Q: The target is a general stress protein containing an FMN-binding split barrel domain, possibly shown as just one domain, and the binder is an antibody Fv.

Target: MNQKESYNKLFELIEKNDIAMMTTIQDSKLVSRPMSYQDVDTSGDIWFMSTRTEKTEEIEKDNRVNLSFANKGYVSISGNAFIVNDNDKIKEYWSKGIEAFLKTNPEDPNVVLIKVVPESAEYWATDESVKTVVEGIKSLFSKEKGNREDSSLNESLNLK

Starting design: VH: EVQLQQSGAELVRPGALVKLSCKASGFTIILFKIHWVKQRPEQGLEWIGWIDLVEREIIYDPRFRGKASITADTSSNTAYLQLSSLTSEDAAVYYCATSRRRLPAKLSYWGQGTTLTVSA VL: DIQMTQSPSSLFASLGGKVTITCKASQDIDKYLAWFQHKPGKGPRLLIHYSSLLLPGIPSRFSGSGSGRDYSFSISNLEPEDIATYYCLQNYNGYTFGGGTKLEIK

In silico complex, binder last:
């Protein structure tokens, strides 16, 4: 599989999911919660809209995060999160669903964006013949196949 | 940079078939719904339909069922609009446009348009 | 099908002035309405979505408002580059453009 095919497959698997499990670091512990992302932009960055909460405070202290997806395939993304206070971009991503969920408006100073910049990713693709696809993906990440990550798949999965 | 480059102007005969293309650069078309829009001279814009490559779903406006066929090829990062049984009413400028799959109302990137002329 | 009635079909205005364009939907579209600018030789440009929210980089002299069935779009402090045709689009159910408004500046 060439690099372009691996990128396309990774993003296809991400886009089949509405919810990510976002893991952050809180005082040396890993803490996870479900998050609904707003966009995967053309640079491959993943955008969330939130209010300022304990999770945003955790990110400001240590911005290393993991995003995992587990519907119709599996994805693990390691990267960094950034709190983005950009009213123009908040308006760009605003919708009826967000308004109902947050119960506020795009001008609320408590509304922020969380941008996750992927550094690396691993995925386990499935289809209707699921068993054969999963085994192929797992063998690409084995220690005996370390140079396979240095081929097309490694470059696709090292997004930064 | 994000760009949609459409194929060049077409001159075709009534009853013929034509296939228009829309090549994306700067991003993968998997992240988008790809829309097609028709504009006749002195008339407004008409939405034809869209394709979603993740869900493998194509939706057409009822006015274009049987007239339009939307396809895409991820390996070439290109979407296509095929128009069949051409008449003078099909002479128009055709645009491709994209919306982010999770922001379906935000048609943010547009091609330059392809002029289709139908002459006897 | 949701019909969109856009008014007026054309208008003339002076530099520095203000214009208002309206769109009326055949049913409640719950702010699922966008405004586009279209200039010859280019694809349309999205200005406003969700009735009133400006896209990044769109000047604040452009504005939109409305809810239910009735929506309006205004341009203040008109500039020469505002010469274009403007369209509304509903996306509550399907996609329907208004008939367009051709703006000319004297």
């Amino acid at each position: 599989m060439n690099q372009k095919e691996s990128y396309n497959k990774l993003f296809e698997l991400i886009e089949k999911n509405d919810i990510a499990m976002m893991t952050t670091i809180q005082d040396s512990k890993l803490v996870s919660r479900p998050m609904s992302y707003q966009d995967v932009d053309t640079s491959g960055d993943i955008w969330f809209m939130s209010t300022r909460t304990e999770k945003t405070e955790e990110i400001e202290k240590d911005n290393r995060v993991n995003l995992s997806f587990a519907n119709k395939g599996y994805v693990s993304i390691s990267g960094n999160a950034f709190i983005v206070n950009d009213n123009d971009k908040i308006k760009e991503y605003w919708s009826k669903g967000i308004e109902a969920f947050l119960k506020t408006n795009p001008e609320d100073p408590n509304v922020v964006l969380i941008k996750v910049v992927p550094e690396s990713a691993e995925y386990w693709a499935t289809d209707e013949s699921v068993k054969t696809v999963v085994e192929g993906i797992k063998s690409l990440f084995s220690k005996e196949k370390g140079n396979r990550e240095d081929s097309s798949l490694n470059e696709s999965l090292n997004l930064k | 940079e994000v760009q949609l480059q459409q194929s060049g102007a077409e001159l075709v005969r009534p009853g013929a078939l034509v296939k228009l293309s829309c090549k994306a650069s700067g991003f993968t078309i998997i992240l988008f719904k790809i829309h097609w829009v028709k504009q006749r001279p002195e008339q407004g814009l008409e939405w034809i339909g869209w394709i979603d490559l993740v869900e493998r779903e194509i939706i057409y406006d009822p006015r274009f069922r049987g007239k339009a066929s939307i396809t895409a090829d991820t390996s070439s990062n290109t979407a296509y609009l095929q128009l069949s049984s051409l008449t003078s009413e099909d002479a128009a400028v055709y645009y491709c446009a994209t919306s982010r799959r999770r922001l379906p109302a935000k048609l943010s990137y547009w091609g330059q348009g392809t002029t289709l002329t139908v002459s006897a | 099908d949701i019909q969109m009635t856009q008014s007026p079909s054309s208008l003339f205005a002076s530099l520095g002035g203000k214009v208002t364009i309206t769109c009326k939907a055949s049913q409640d579209i719950d702010k699922y309405l966008a405004w586009f600018q279209h200039k010859p030789g280019k694809g349309p440009r999205l200005l406003i979505h969700y009735s009133s929210l400006l896209l990044p980089g769109i000047p604040s002299r452009f504005s939109g408002s409305g809810s239910g069935r009735d929506y309006s779009f205004s341009i203040s402090n008109l500039e020469p580059e505002d010469i274009a045709t403007y369209y509304c689009l509903q996306n509550y159910n399907g996609y329907t453009f208004g008939g367009g408004t051709k703006l000319e500046i004297k």

How does the antibody sit?

A: Everything here, from the structures to each verdict on binding, is computed rather than measured. Numbering is sequential along each chain; antibody residues are marked heavy or light, and the others are the target's.

Heavy CDR-H1 and CDR-H2 lie along the target helix bearing N8, F11, E12 and E15. In CDR-H3, heavy R100, R101 and R102 form salt bridges with the target's D39, E15 and D18, respectively. The light chain covers a second patch around K91, W94 and K96. This design is the first incumbent, the running best on which each variant is built and against which it is judged.

Q: What happens with heavy F32S, V54W and K106Y?

A: Computed binding goes down sharply. Heavy F32 rests on T42, heavy V54 on E12, E15 and K16, and heavy K106 pairs with E92. The variant has no reliable pose, so crowding by the tryptophan and loss of that charge pair are only possible explanations.

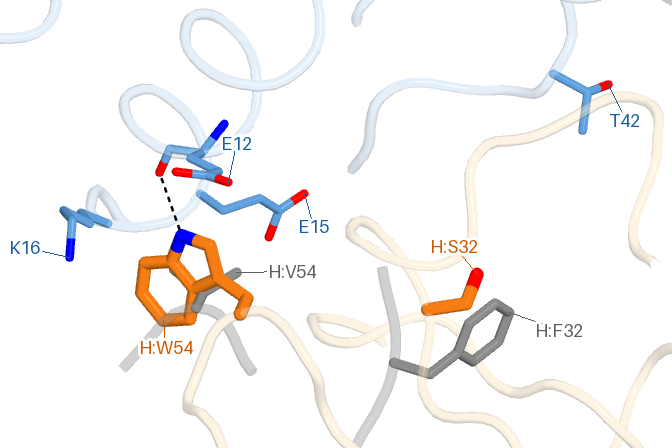
Heavy V54W and F32S near E12, E15, K16 and T42, with old side chains gray, new ones orange and target residues blue. Each close-up shows one of several predicted models, with close polar atoms joined by dashes; the text counts only contacts that most of the models share.

Q: What about heavy L103N with light Y32E?

A: The pair is predicted to stabilize the complex, and becomes the incumbent. In CDR-H3, heavy 103 trades packing against Y93 for a hydrogen bond to the W94 backbone, a natural partner for an amide. Light E32 only grazes K96, where the tyrosine packs, though its charge may suit that lysine. Neither mutation can claim the gain alone.

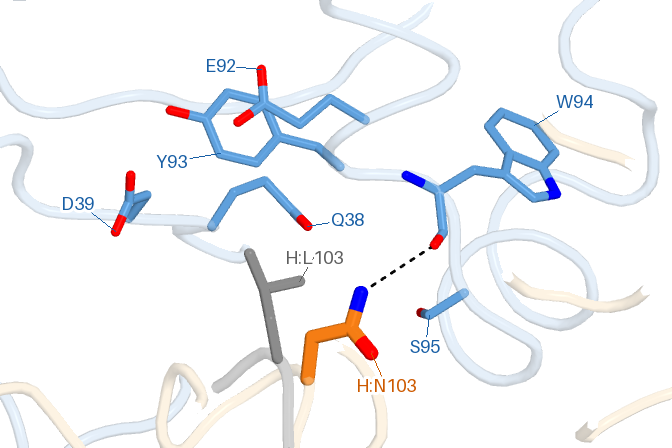
Heavy L103N beside target E92, Y93, W94 and S95.

Q: And light D30P with light L54E?

A: Computed binding is essentially unchanged, so the incumbent stays. Proline gives up the salt bridge from CDR-L1 to K96, while the glutamate in CDR-L2 gains one with K91. One charge pair may offset the other.

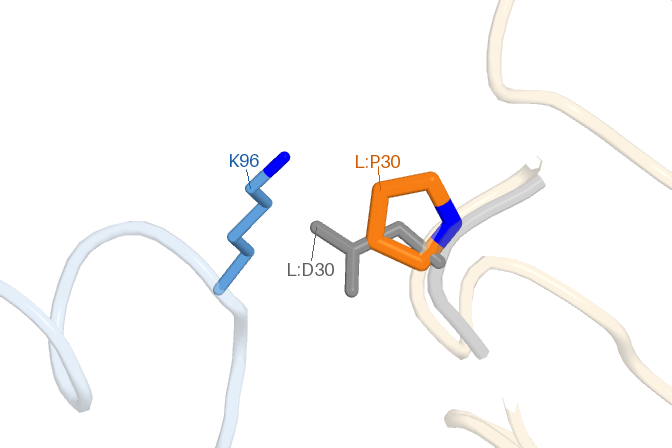
Light D30P beside target K96.

Q: How do heavy R101S, light D30Y and light L53F fare?

A: The predicted effect is strongly negative. They remove the side chains that pair with E15 and K96, and enlarge the leucine lying against K91, W94 and P106. No trustworthy pose emerges to show which matters most.

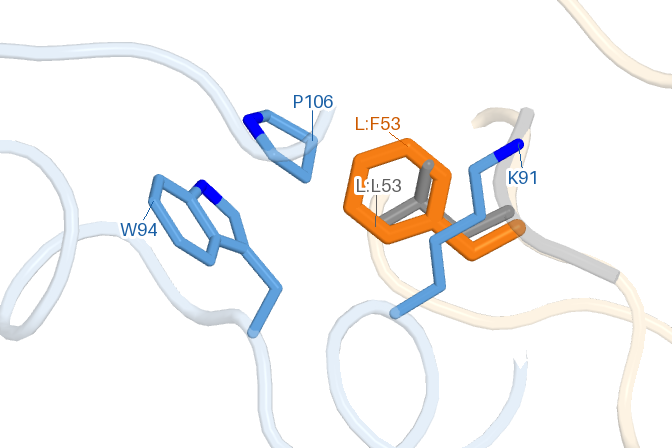
Light L53F with target K91, W94 and P106.

Q: What do heavy R102F and N103S do in CDR-H3?

A: The modelled interaction gets weaker. Phenylalanine still lies against Y37, but cannot reproduce the arginine's salt bridge to D18 or its hydrogen bond to the Y37 backbone. The shorter serine loses the bond to W94, and heavy R101 loses its salt bridge to E15. This loop seems to need polar groups with enough reach.

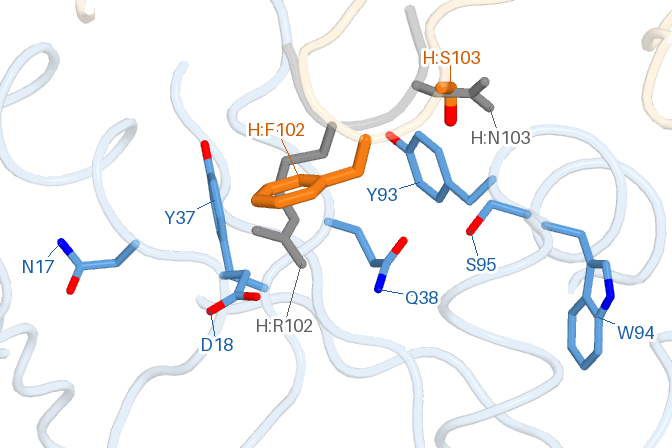
Heavy R102F and N103S among target D18, Y37, Q38, Y93 and W94.

Q: Suppose heavy K106R comes with light Y50D and L53D?

A: That is predicted to destabilize the complex greatly. Heavy R106 bonds to the E92 and W94 backbones but lacks the lysine's salt bridge. In CDR-L2, light Y50 and L53 both cover W94, and the tyrosine hydrogen-bonds to E99; neither aspartate keeps a lasting contact. Small charged groups probably make poor cover for a tryptophan.

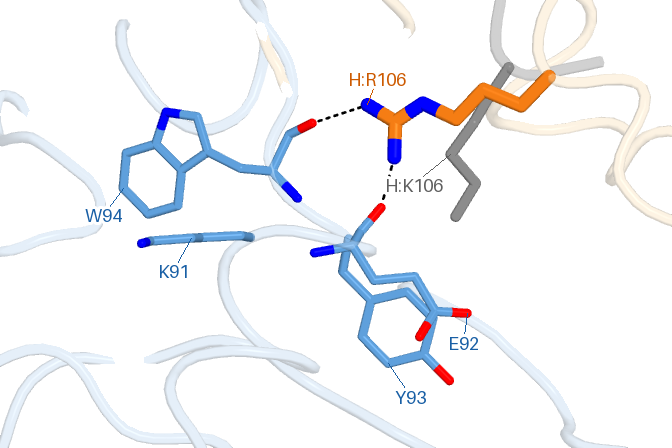
Heavy K106R near target K91, E92, Y93 and W94.

Q: What follows from heavy R100W with light H49R?

A: The modelled interaction gets much weaker. Tryptophan cannot replace the salt bridge from heavy R100 to D39, and arginine may be too long where framework light H49 bonds to the K91 backbone. Without a dependable pose, both remain inferences.

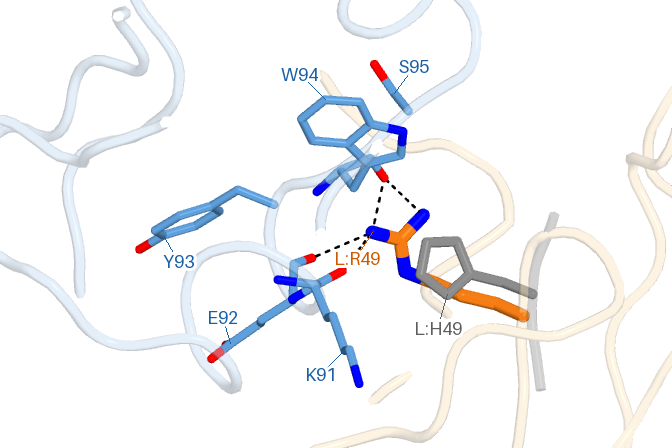
Light H49R beside the target stretch from K91 to S95.

Q: How about heavy V54I with light D30L and K31G?

A: Computed binding goes down. Isoleucine touches the same residues as valine, although heavy I30 loses contact with E12. Light L30 cannot form the aspartate's salt bridge to K96, and this time no new bridge compensates. Light 31 has no stable contact before or after.

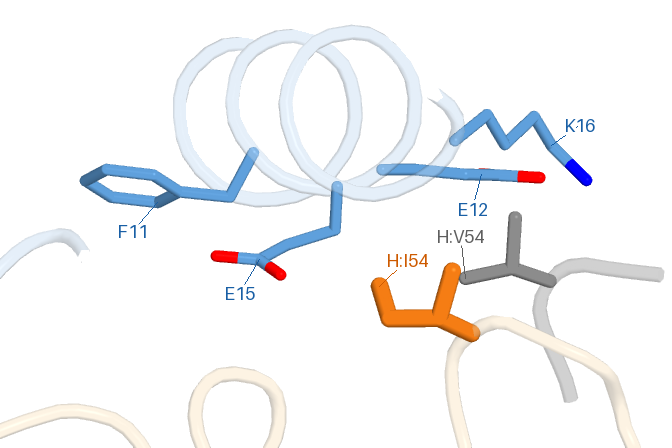
Heavy V54I against target F11, E12, E15 and K16.

Q: And heavy I30R with light D30N and L53P?

A: A large negative effect is predicted. Heavy R30 keeps contact with N8 but loses E12, despite its complementary charge. Light N30 lets go of K96, and light P53 no longer reaches P106. The antibody shifts, gaining salt bridges elsewhere but loosening its packing along the E12 helix, apparently a poor exchange.

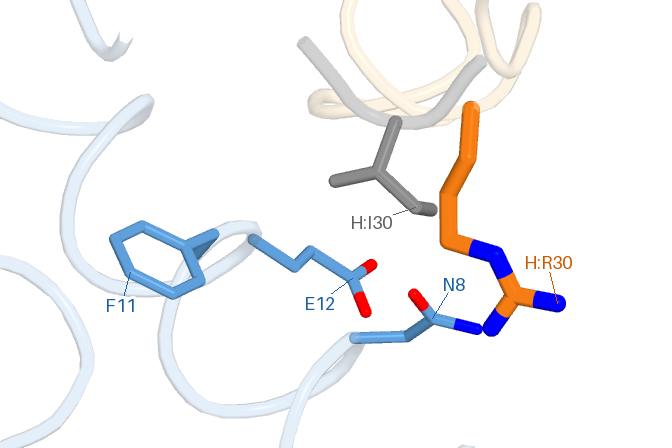
Heavy I30R near target N8, F11 and E12.

Q: What of heavy G26T and I30S in CDR-H1?

A: The predicted effect is neutral, and the incumbent remains. Heavy 26 loses only a glancing contact with T42. Heavy S30 gives up packing on N8 but hydrogen-bonds to E12. Other contacts are both gained and lost, so a small polar residue seems tolerable here.

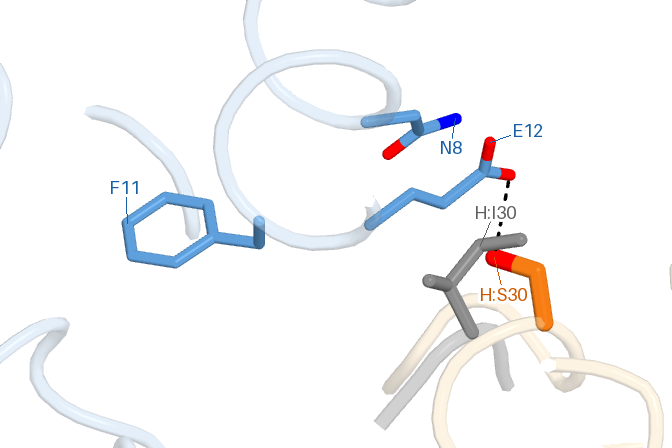
Heavy I30S near target N8, F11 and E12.

Q: What if heavy R100K is paired with light E32Y?

A: The modelled interaction weakens. Lysine keeps the salt bridge to D39 and bonds to the V40 backbone, while the restored tyrosine packs against K96 again. Those contacts do not explain the decline, though heavy V54 loses packing with E12 and light Y50 with E99.

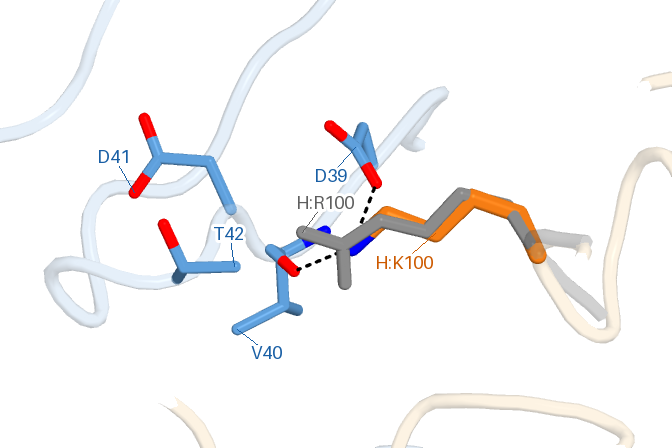
Heavy R100K beside target D39, V40, D41 and T42.

Q: Where do heavy L31D, heavy K106D and light L53P lead?

A: They are predicted to destabilize the complex. Heavy L31 nestles against F11, E15 and V40, whereas aspartate merely brushes Y7 and F11. Heavy D106 loses both bonds to E92, which probably repels it, and light P53 retains only W94. The pose moves as well.

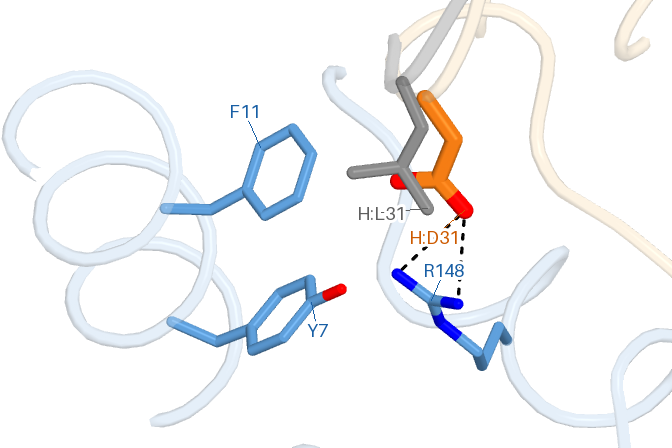
Heavy L31D near target Y7, F11 and R148, with the old binder laid onto the new pose.

Q: And heavy L31F with light E32A?

A: Computed binding goes down steeply. Phenylalanine keeps F11 and E15 but misses V40, and alanine loses the faint contact with K96. Heavy T28 also loses its hydrogen bond to N8, and heavy R56 its salt bridge to E12. The ring may fit this helix less well than leucine, though the mutations are not separated.

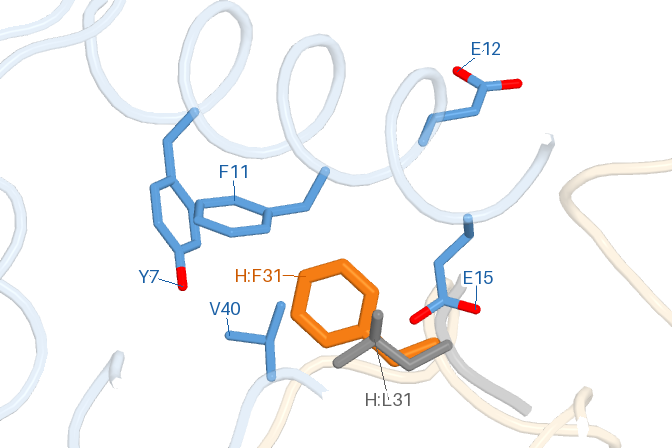
Heavy L31F among target Y7, F11, E12, E15 and V40.

Q: What comes of heavy R102T with light L53Q?

A: The modelled interaction becomes far weaker. Threonine bonds to the Q38 backbone but loses the arginine's hold on D18 and Y37. Glutamine only skims the patch that leucine covers. Heavy R101 picks up D18, yet that apparently cannot make up for the lost packing at both sites.

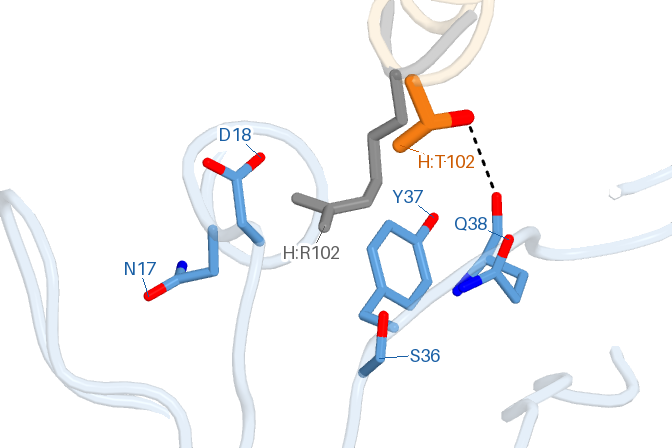
Heavy R102T near target D18, Y37 and Q38.

Q: How does heavy V54L with light L53F turn out?

A: The predicted effect is heavily negative. Heavy L54 keeps the valine's partners, while light F53 retains W94 and P106 but loses K91. Heavy I30, R56 and R102 each lose a contact too. Both side chains stay hydrophobic, so their added bulk may be unsettling the fit.

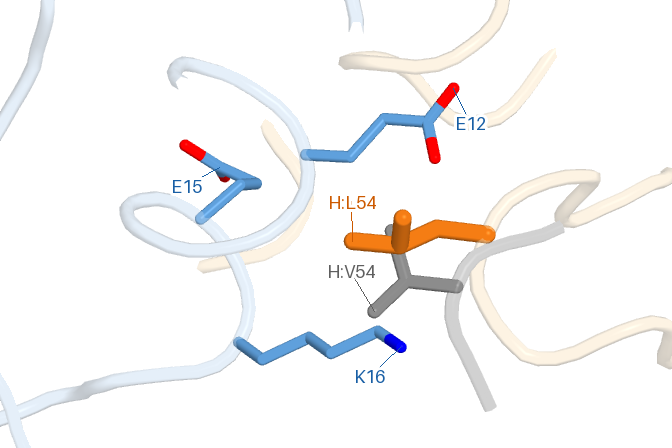
Heavy V54L against target E12, E15 and K16.

Q: What about heavy G26A, F27A and K106Q?

A: Computed binding goes up, making this the incumbent. In this pose, heavy G26 and F27 hardly touch T42, and the alanines make no steady contact. Heavy Q106 keeps the hydrogen bond to the E92 backbone without the salt bridge, so that charge appears dispensable. The contacts do not account for the gain.

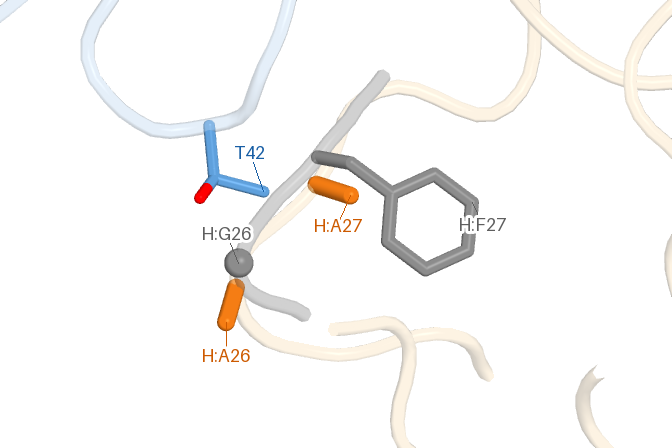
Heavy F27A and G26A near target T42.

Q: And heavy I58T with heavy A105G?

A: The modelled interaction gets stronger, and both are carried forward. Neither position, in CDR-H2 and CDR-H3 respectively, holds a contact with the target before or after. Elsewhere, heavy N77 gains a hydrogen bond to K4, while heavy R101 loses one to the E15 backbone. Any benefit is presumably indirect, perhaps through loop shape.

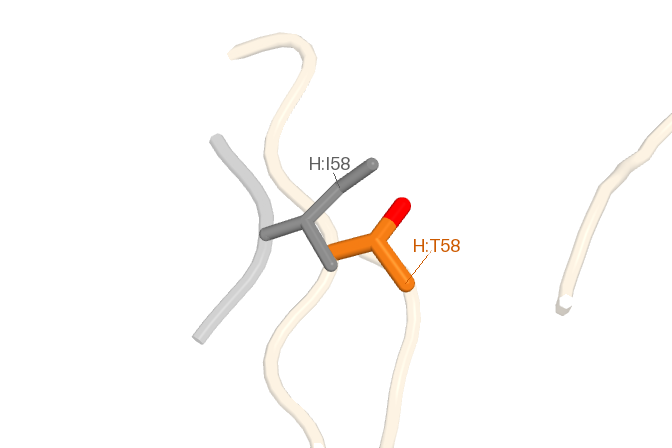
Heavy I58T, with no target residue close enough to be drawn.

Q: Which design is best overall?

A: That last variant, with a confidently modelled interface and far stronger predicted binding than the start. It carries heavy G26A, F27A, I58T, L103N, A105G and K106Q, plus light Y32E.

Final design: VH: EVQLQQSGAELVRPGALVKLSCKASAATIILFKIHWVKQRPEQGLEWIGWIDLVERETIYDPRFRGKASITADTSSNTAYLQLSSLTSEDAAVYYCATSRRRNPGQLSYWGQGTTLTVSA VL: DIQMTQSPSSLFASLGGKVTITCKASQDIDKELAWFQHKPGKGPRLLIHYSSLLLPGIPSRFSGSGSGRDYSFSISNLEPEDIATYYCLQNYNGYTFGGGTKLEIK

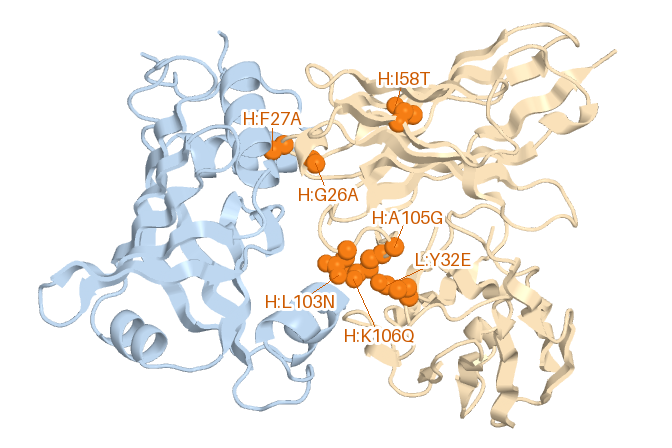
The whole final complex, target pale blue and binder pale orange, with side chains that differ from the start as orange spheres.

Q: What does this target want from a binder?

A: The predictions favor arginines at heavy 100 to 102, facing the acidic E15, D18, D39 and E92. Just beyond them, they favor neutral amides at heavy 103 and 106 that bond to the W94 and E92 backbones. Along the F11 helix, compact aliphatic residues suit heavy 31 and 54, supported by heavy T28 at N8 and heavy R56 at E12; heavy 30 accepts isoleucine or serine. On the light chain, the preferred arrangement has Y50 and L53 covering the target's W94, light H49 bonding to the K91 backbone, and an acid at light 30 pairing with K96.

The predictions argue against enlarging heavy 31, heavy 54 or light 53, putting polar residues or proline at light 53, and replacing the CDR-H3 arginines. Extra salt bridges do not reliably repay lost packing. Because every variant combines mutations, these preferences are patterns across designs rather than isolated effects.